Scientist: The target is a thioredoxin-dependent peroxiredoxin from Variovorax: MTSSAPLFESNDIADAVFAATGVPARAKRVGDLAPDVTLPDAYGRPVRLSDAWHRGPLVLVFYRGGWCGYCNLQLRAWQRQADDLARLGATLLAISPQTPGNSMDTAADNQLAFTVLSDSGLDAANGFDLAFTLPPDLVDFYGTVGTDIPVLNGNGLWVLPVPATYVIDEEGRIRFAHIEEDIRRRAEPLEVLGVIAQMVRDRGVAAVADQGREAGGRL

The starting design is a 63-residue minibinder: MLKELLKEAKKIVKEYLSEEELKEFRKDPDEAHEKIPPELVKIIKDASKEYIKTVLDLIAYLV

The predicted pose of the binder on its target:
């Protein structure tokens, strides 16, 4: 038996795309303050991230565009969790480099009810340190498969975010971060919902303690 | 390593995937991936089944 395991370890191959970006080393992570940016929604209306996280836990889902098959699967999986998000008082905002119009098409094609945001200027992707310029070999590959990312996203750039999922608390602090480092792994909505549920429970305990202190101390 | 994987991925796309199969990767990559003809492993000489699977996973991720 001269055959062995594959010439490359599965993790080595999965990491090759993300290692080339440099993003996993520099992306925003748990404990960081989320940058406060304002992006248009699919209708062109401004949405400020801090306005969203002040209303309750905020889930941010960075995706590559409506052309991305795995991104569409992820967005649909999140749509299936819409009732659970609402019960937790949480908001989900999905962010891509697409124009507002292309973002609207993505929402319609996937029957999404949550807000999709247009980051065509890369303010959010750069703020979270997720943005990378595609290297020439990837640009060449996309030319081969007929995926003209600058045109499909509508911003004219060979720049993408590394896909990521964040949960941001009401003070703007990142409590969960999944930055894609493996082509076979995505943030699991149920895992993320578990994090949000724990945050809500913890805030409820803290709020009761504060309320009891105010009532007992000053009145 | 990425350059070599992308070279193989380009070969597979150009020589062994129809435009319809590419559209399926863009719409539902898990489903499209399962429909790839198993004969592809036989066509690509000197490659292990796991290497081909990994290159197909890369194609599904990228498109």
């Amino acid at each position: 038996m001269t055959s062995s395991a594959p010439l490359f370890e599965s993790n080595d191959i999965a990491d090759a795309v993300f290692a080339a970006t440099g993003v996993p080393a520099r992306a925003k992570r748990v404990g960081d303050l989320a940058p406060d940016v304002t992006l248009p929604d699919a209708y062109g209306r401004p949405v400020r991230l801090s306005d969203a996280w002040h209303r309750g836990p905020l889930v941010l889902v960075f995706y590559r565009g409506g052309w991305c098959g795995y991104c569409n699967l992820q967005l649909r999986a999140w749509q299936r969790q819409a009732d659970d998000l609402a019960r937790l008082g949480a908001t989900l905002l999905a962010i891509s480099p697409q124009t507002p119009g292309n973002s609207m098409d993505t929402a319609a094609d996937n029957q999404l009810a949550f807000t999709v945001l247009s980051d065509s200027g890369l303010d959010a992707a750069n703020g979270f340190d997720l943005a990378f310029t595609l290297p020439p070999d990837l640009v060449d590959f996309y030319g081969t498969v007929g995926t003209d990312i600058p045109v499909l996203n509508g911003n004219g750039l060979w720049v993408l975010p590394v896909p990521a999922t964040y949960v941001i608390d009401e003070e703007g602090r990142i409590r969960f971060a999944h930055i894609e480092e493996d082509i076979r792994r995505r943030a699991e909505p149920l895992e993320v919902l578990g994090v949000i549920a724990q945050m809500v429970r913890d805030r409820g305990v803290a709020a009761v303690a504060d309320q009891g202190r105010e009532a007992g101390g000053r009145l | 390593m990425l350059k070599e994987l992308l070279k193989e991925a380009k070969k597979i796309v150009k020589e062994y995937l129809s435009e319809e199969e590419l559209k399926e990767f863009r719409k539902d990559p898990d489903e499209a991936h399962e429909k790839i003809p198993p004969e592809l492993v036989k066509i690509i000489k000197d490659a292990s089944k796991e290497y081909i699977k990994t290159v197909l996973d890369l194609i599904a991720y990228l498109v």

Where does it sit?

Colleague: Its first helix lies across the target's Ile13, Val17, Leu138 and Phe141. Its third meets target Tyr70, and its fourth reaches target Arg64, Glu180 and Arg184. All the structures and binding outcomes here come from computation, and none from measurement.

Scientist: What happens with tryptophan in place of the binder's Leu58 and tyrosine in place of Leu62?

Colleague: That mutant ranks far worse than the start, with no reliable placement on the target. Leu62 originally nestles against target Leu138, Phe141 and Tyr142, while Leu58 only grazes the surface. The larger rings may not fit.

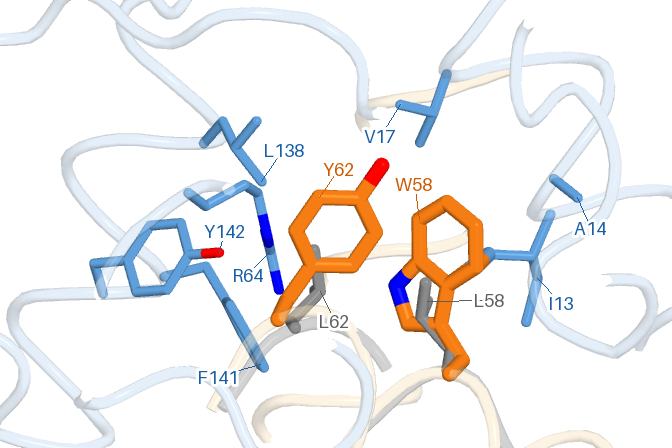
Tryptophan in place of Leu58 and tyrosine in place of Leu62 near target Val17 and Phe141, with old side chains gray, new ones orange and target residues blue. These views use one predicted model apiece and draw its polar contacts as dashes; a bond that most other predictions lack is treated as absent in the text.

Scientist: And asparagine in place of both Tyr61 and Val63?

Colleague: Far worse, with no convincing complex. Tyr61 touches target Phe18, Tyr70 and Ile183 and hydrogen-bonds to Glu180, while Val63 covers target Phe141 and Val145. Small polar amides probably cannot replace that hydrophobic surface.

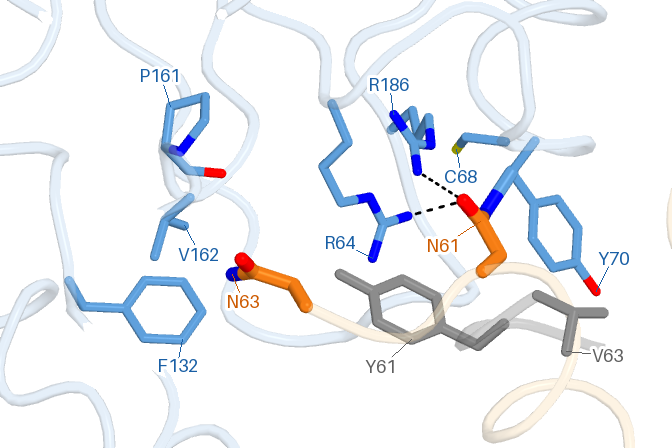
Asparagine in place of Tyr61 and Val63, with target Arg64, Tyr70 and Arg186.

Scientist: What about lysine in place of Leu2, alanine in place of Leu6 and glycine in place of Tyr61?

Colleague: This ranks far worse, and its position is uncertain. Leu2 normally meets target Ala16 and Val17, and Leu6 meets target Leu138 and Phe141. Losing both along with the tyrosine ring plausibly strips away too much nonpolar contact.

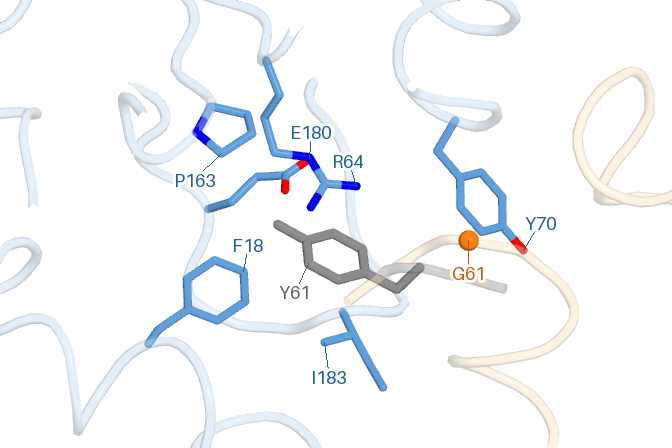
Glycine in place of Tyr61, overlaid on the earlier pose beside target Phe18, Tyr70 and Glu180.

Scientist: Glycine in place of Lys10, with glutamate in place of Arg26?

Colleague: The pair ranks far worse and finds no dependable fit. Lys10 forms a salt bridge with target Asp140, and Arg26 hydrogen-bonds to target Thr147 and the Val145 backbone. Both side-chain donors disappear, and glycine may also loosen the helix.

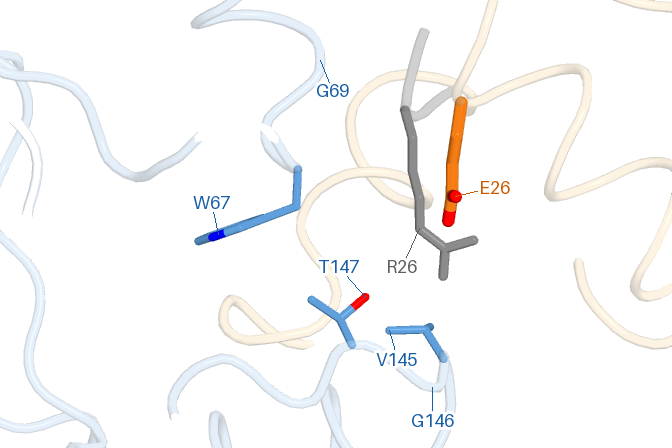
Glutamate in place of Arg26, overlaid on the earlier pose near target Val145 and Thr147.

Scientist: How about lysine in place of both Glu34 and Ile43, and valine in place of Thr54?

Colleague: It ranks better and becomes the best design so far. Valine keeps threonine's contact with target Ile13 but gives up its hydrogen bond to Arg184. A few other contacts fade, and neither lysine steadily touches the target. A nonpolar neighbor may suit Ile13, though no mutation can be credited alone.

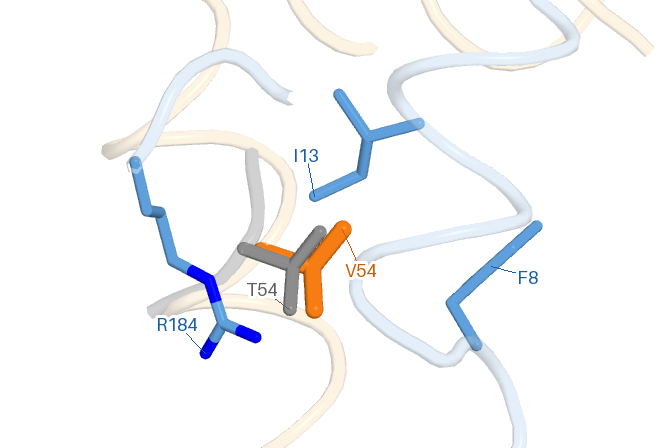
Valine in place of Thr54, with target Phe8, Ile13 and Arg184.

Scientist: On that design, what of glutamate in place of Leu2 and tryptophan in place of both Asp57 and Leu62?

Colleague: It ranks far worse, without a trustworthy placement. Asp57 has little packing to lose, so the likelier causes are a charge beside target Val17 or crowding where Leu62 meets target Phe141.

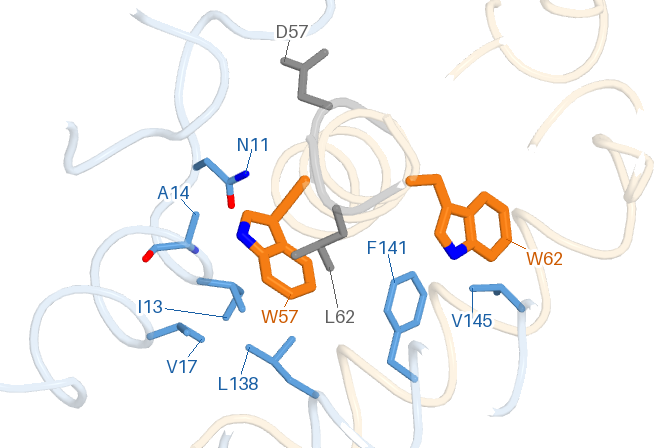
Tryptophan in place of Asp57 and Leu62, with target Ile13, Leu138 and Phe141.

Scientist: Isoleucine in place of Leu2, alanine in place of Pro37 and glutamate in place of Lys49?

Colleague: This mutant ranks better, and all three carry forward. Ile2 touches target Ala16 and Val17 as leucine does, and the other two make no lasting target contact. Binder Ala60 regains target Tyr70, while binder Val13 loses target Phe141. The contacts don't clearly explain the gain.

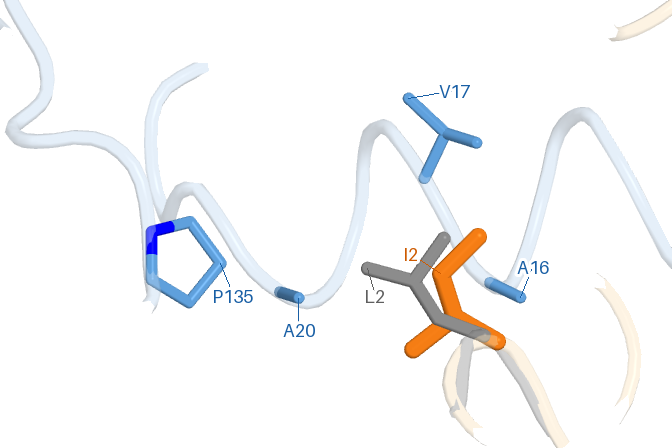
Isoleucine in place of Leu2, beside target Ala16 and Val17.

Scientist: What does valine in place of Leu40 do, together with leucine in place of Asp57?

Colleague: That ranks better, making it the best design so far. Position 57 trades a salt bridge with target Arg184 for packing against it, perhaps exploiting arginine's hydrocarbon stretch. Binder Val54 also picks up target Ser10. Position 40 stays off the interface but could contribute through the fold.

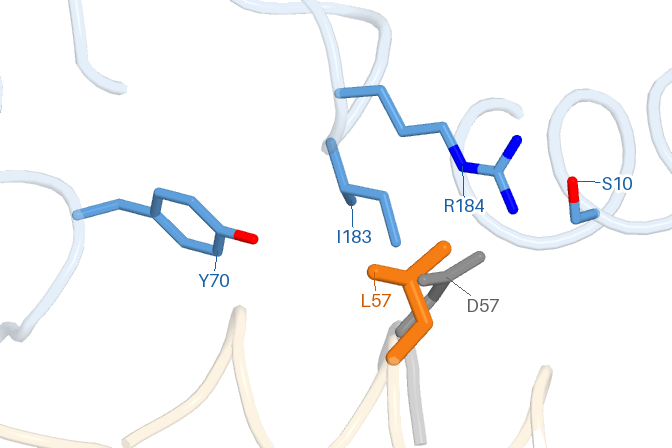
Leucine in place of Asp57, with target Ser10, Ile183 and Arg184.

Scientist: Phenylalanine in place of Ile2 and tryptophan in place of Ala60?

Colleague: Far worse, despite added contacts. Phe2 extends to target Leu138, and Trp60 leans on target Tyr70, which alanine only brushes. However, binder Asp30 loses its hydrogen bond and packing with that tyrosine, so the tryptophan may displace a more useful partner.

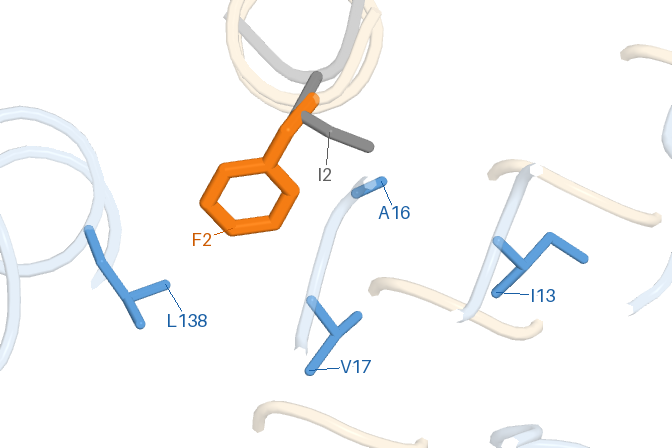
Phenylalanine in place of Ile2, with target Ala16, Val17 and Leu138.

Scientist: And lysine in place of Ile2, histidine in place of Arg26 and isoleucine in place of Pro29?

Colleague: The mutant ranks far worse, and no clear binding mode emerges. Lysine brings charge to a nonpolar patch, histidine may fall short of the target's Val145 backbone, and isoleucine may disturb proline's fit against target Gly69, Tyr70 and Leu73.

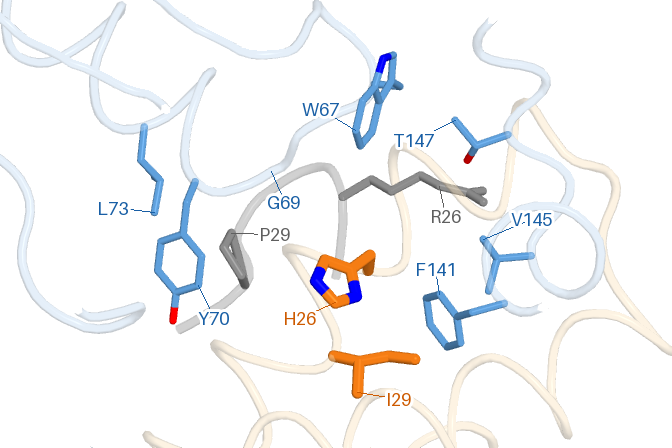
Histidine in place of Arg26 and isoleucine in place of Pro29, overlaid on the earlier pose near target Tyr70 and Val145.

Scientist: Tyrosine in place of Pro29, with glutamate in place of Val63?

Colleague: Together they rank far worse, leaving the placement unresolved. Tyrosine may be too bulky for proline's spot by target Gly69, and a carboxylate seems poorly suited to valine's partners, target Phe141 and Val145.

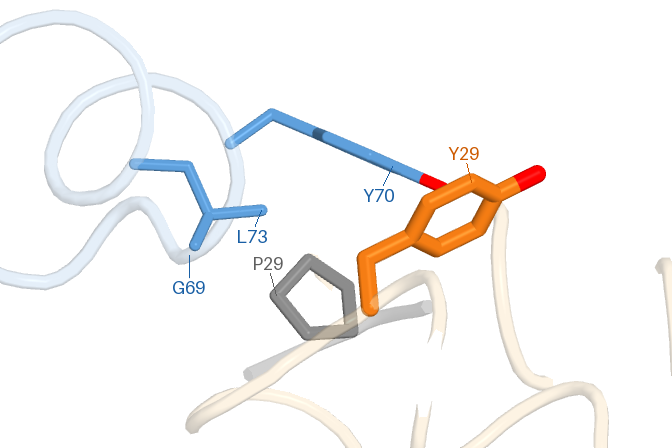
Tyrosine in place of Pro29, overlaid on the earlier pose beside target Gly69, Tyr70 and Leu73.

Scientist: What about isoleucine in place of Pro29 and tryptophan in place of both Tyr61 and Val63?

Colleague: That ranks far worse. Ile29 keeps only target Tyr70, Trp61 lacks the hydrogen bond to target Glu180, and Trp63 loses target Phe141. Binder Arg26 and Asp30 switch to target Trp67 and Arg186, respectively, suggesting that the bulk shifts the binder.

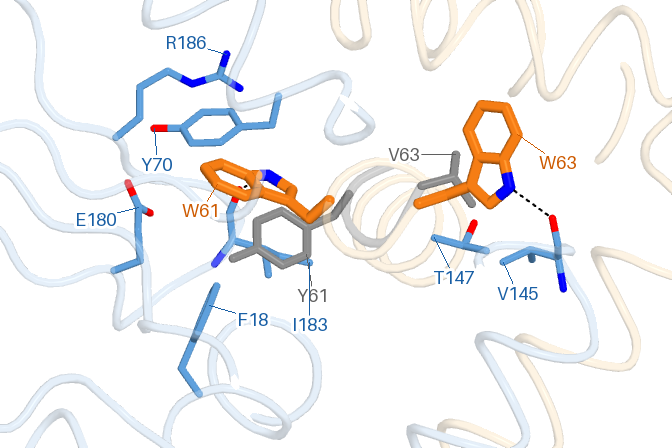
Tryptophan in place of Tyr61 and Val63, with target Phe18, Val145 and Glu180.

Scientist: Valine in place of Ala9, and phenylalanine in place of both Asp30 and Val63?

Colleague: It ranks far worse. Val9 still meets target Phe141, but Phe63 leaves it. Phe30 touches target Tyr70 and Leu73 without aspartate's hydrogen bond, and binder Tyr61 loses its bond to target Glu180. The new contacts apparently don't compensate.

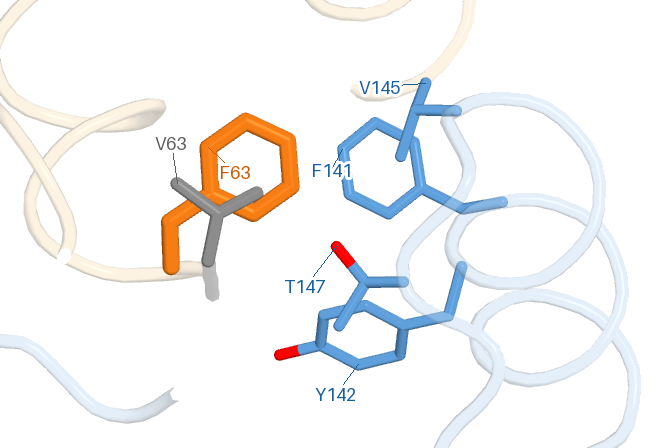
Phenylalanine in place of Val63, with target Phe141 and Val145.

Scientist: And valine in place of Ala9 with phenylalanine in place of Pro29?

Colleague: Far worse, with no credible arrangement on the target. Ala9 sits against target Phe141 and Pro29 against target Gly69, Tyr70 and Leu73. Either spot may lack room for more.

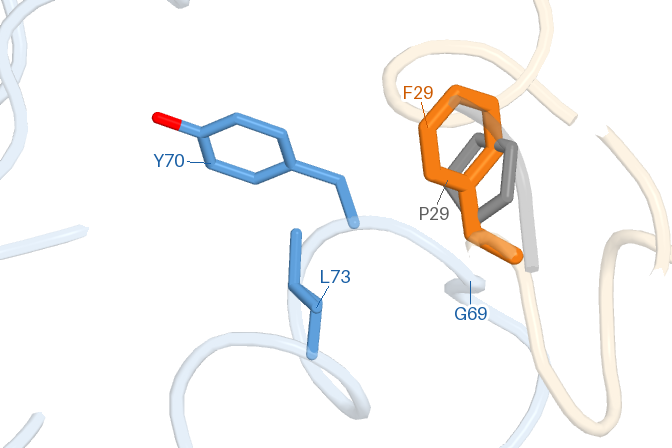
Phenylalanine in place of Pro29, with target Gly69, Tyr70 and Leu73.

Scientist: Leucine in place of Val13, tryptophan in place of Pro29 and isoleucine in place of Leu62?

Colleague: This combination ranks far worse and cannot be placed reliably. Val13 and Leu62 both touch target Phe141, where even modest shape changes could matter. Tryptophan at 29 is the most drastic mutation, but its effect isn't isolated.

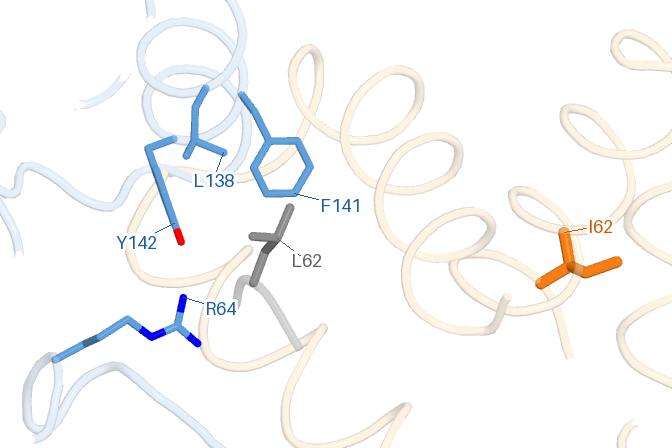
Isoleucine in place of Leu62, overlaid on the earlier pose near target Leu138, Phe141 and Tyr142.

Scientist: How about glutamine in place of Leu6, methionine in place of Glu50 and glutamate in place of Leu57?

Colleague: It ranks far worse, with no well-defined complex. Glu50 touches target Pro6, and Leu57 target Arg184. Glutamate at 57 might pair with that arginine, but polar glutamine probably suits target Leu138 and Phe141 less well than Leu6 does.

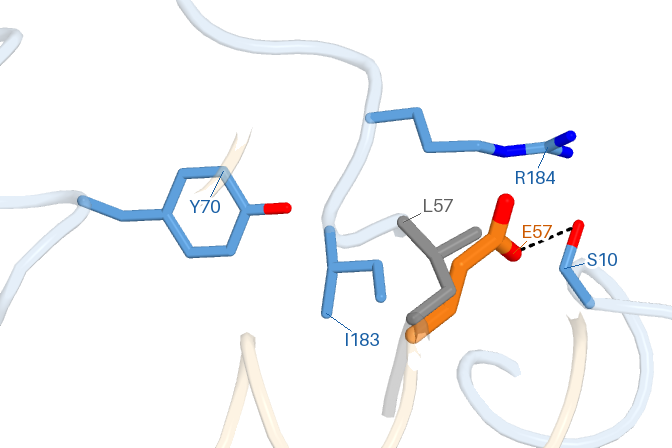
Glutamate in place of Leu57, with target Ser10 and Arg184.

Scientist: Leucine in place of Ile2, isoleucine in place of Val54 and aspartate in place of Leu57?

Colleague: That mutant ranks worse. Leu2 keeps the same partners, Ile54 exchanges target Ser10 for Phe8, and Asp57 restores the salt bridge with target Arg184. This fits a preference for leucine at 57, though the other mutations may share responsibility.

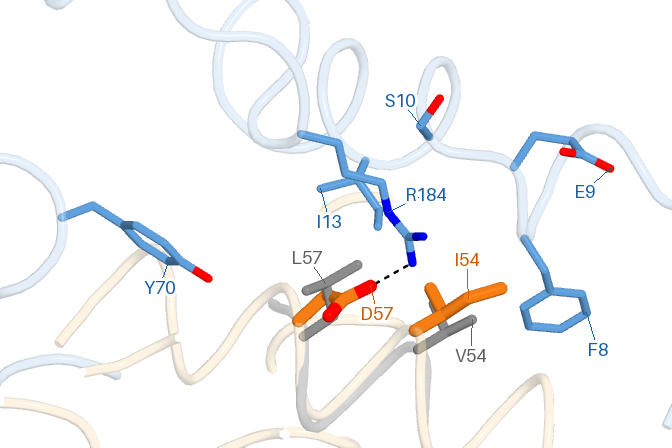
Isoleucine in place of Val54 and aspartate in place of Leu57, with target Phe8, Ile13 and Arg184.

Scientist: Which design comes out best overall?

Colleague: The one carrying Ile2, Lys34, Ala37, Val40, Lys43, Glu49, Val54 and Leu57. It ranks far better than the start, with a confidently predicted interface: MIKELLKEAKKIVKEYLSEEELKEFRKDPDEAHKKIAPEVVKKIKDASEEYIKVVLLLIAYLV

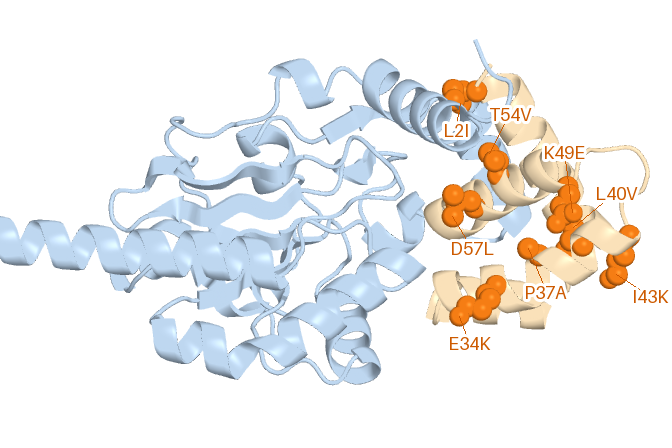
The final complex, with the target pale blue, the binder pale orange and side chains that differ from the start as orange spheres.

Scientist: So what does this target want from a binder?

Colleague: The predictions favor closely fitting aliphatic side chains: Ile2 and Val54 against the target helix bearing Ile13 and Val17, Leu57 against target Arg184, and Leu6, Ala9, Val13, Leu62 and Val63 around target Phe141. They favor keeping compact Pro29 and hydrogen-bonding Asp30 at target Tyr70, along with Tyr61 bonded to target Glu180, Lys10 to target Asp140 and Arg26 to the target's Val145 backbone.

Because the mutations come in groups, each preference is an inference. Still, the predictions argue against polar or charged replacements at binder positions 2, 6 and 63, against shrinking Tyr61, and against adding large rings at 29, 30, 60, 62 or 63, even where they create new contacts.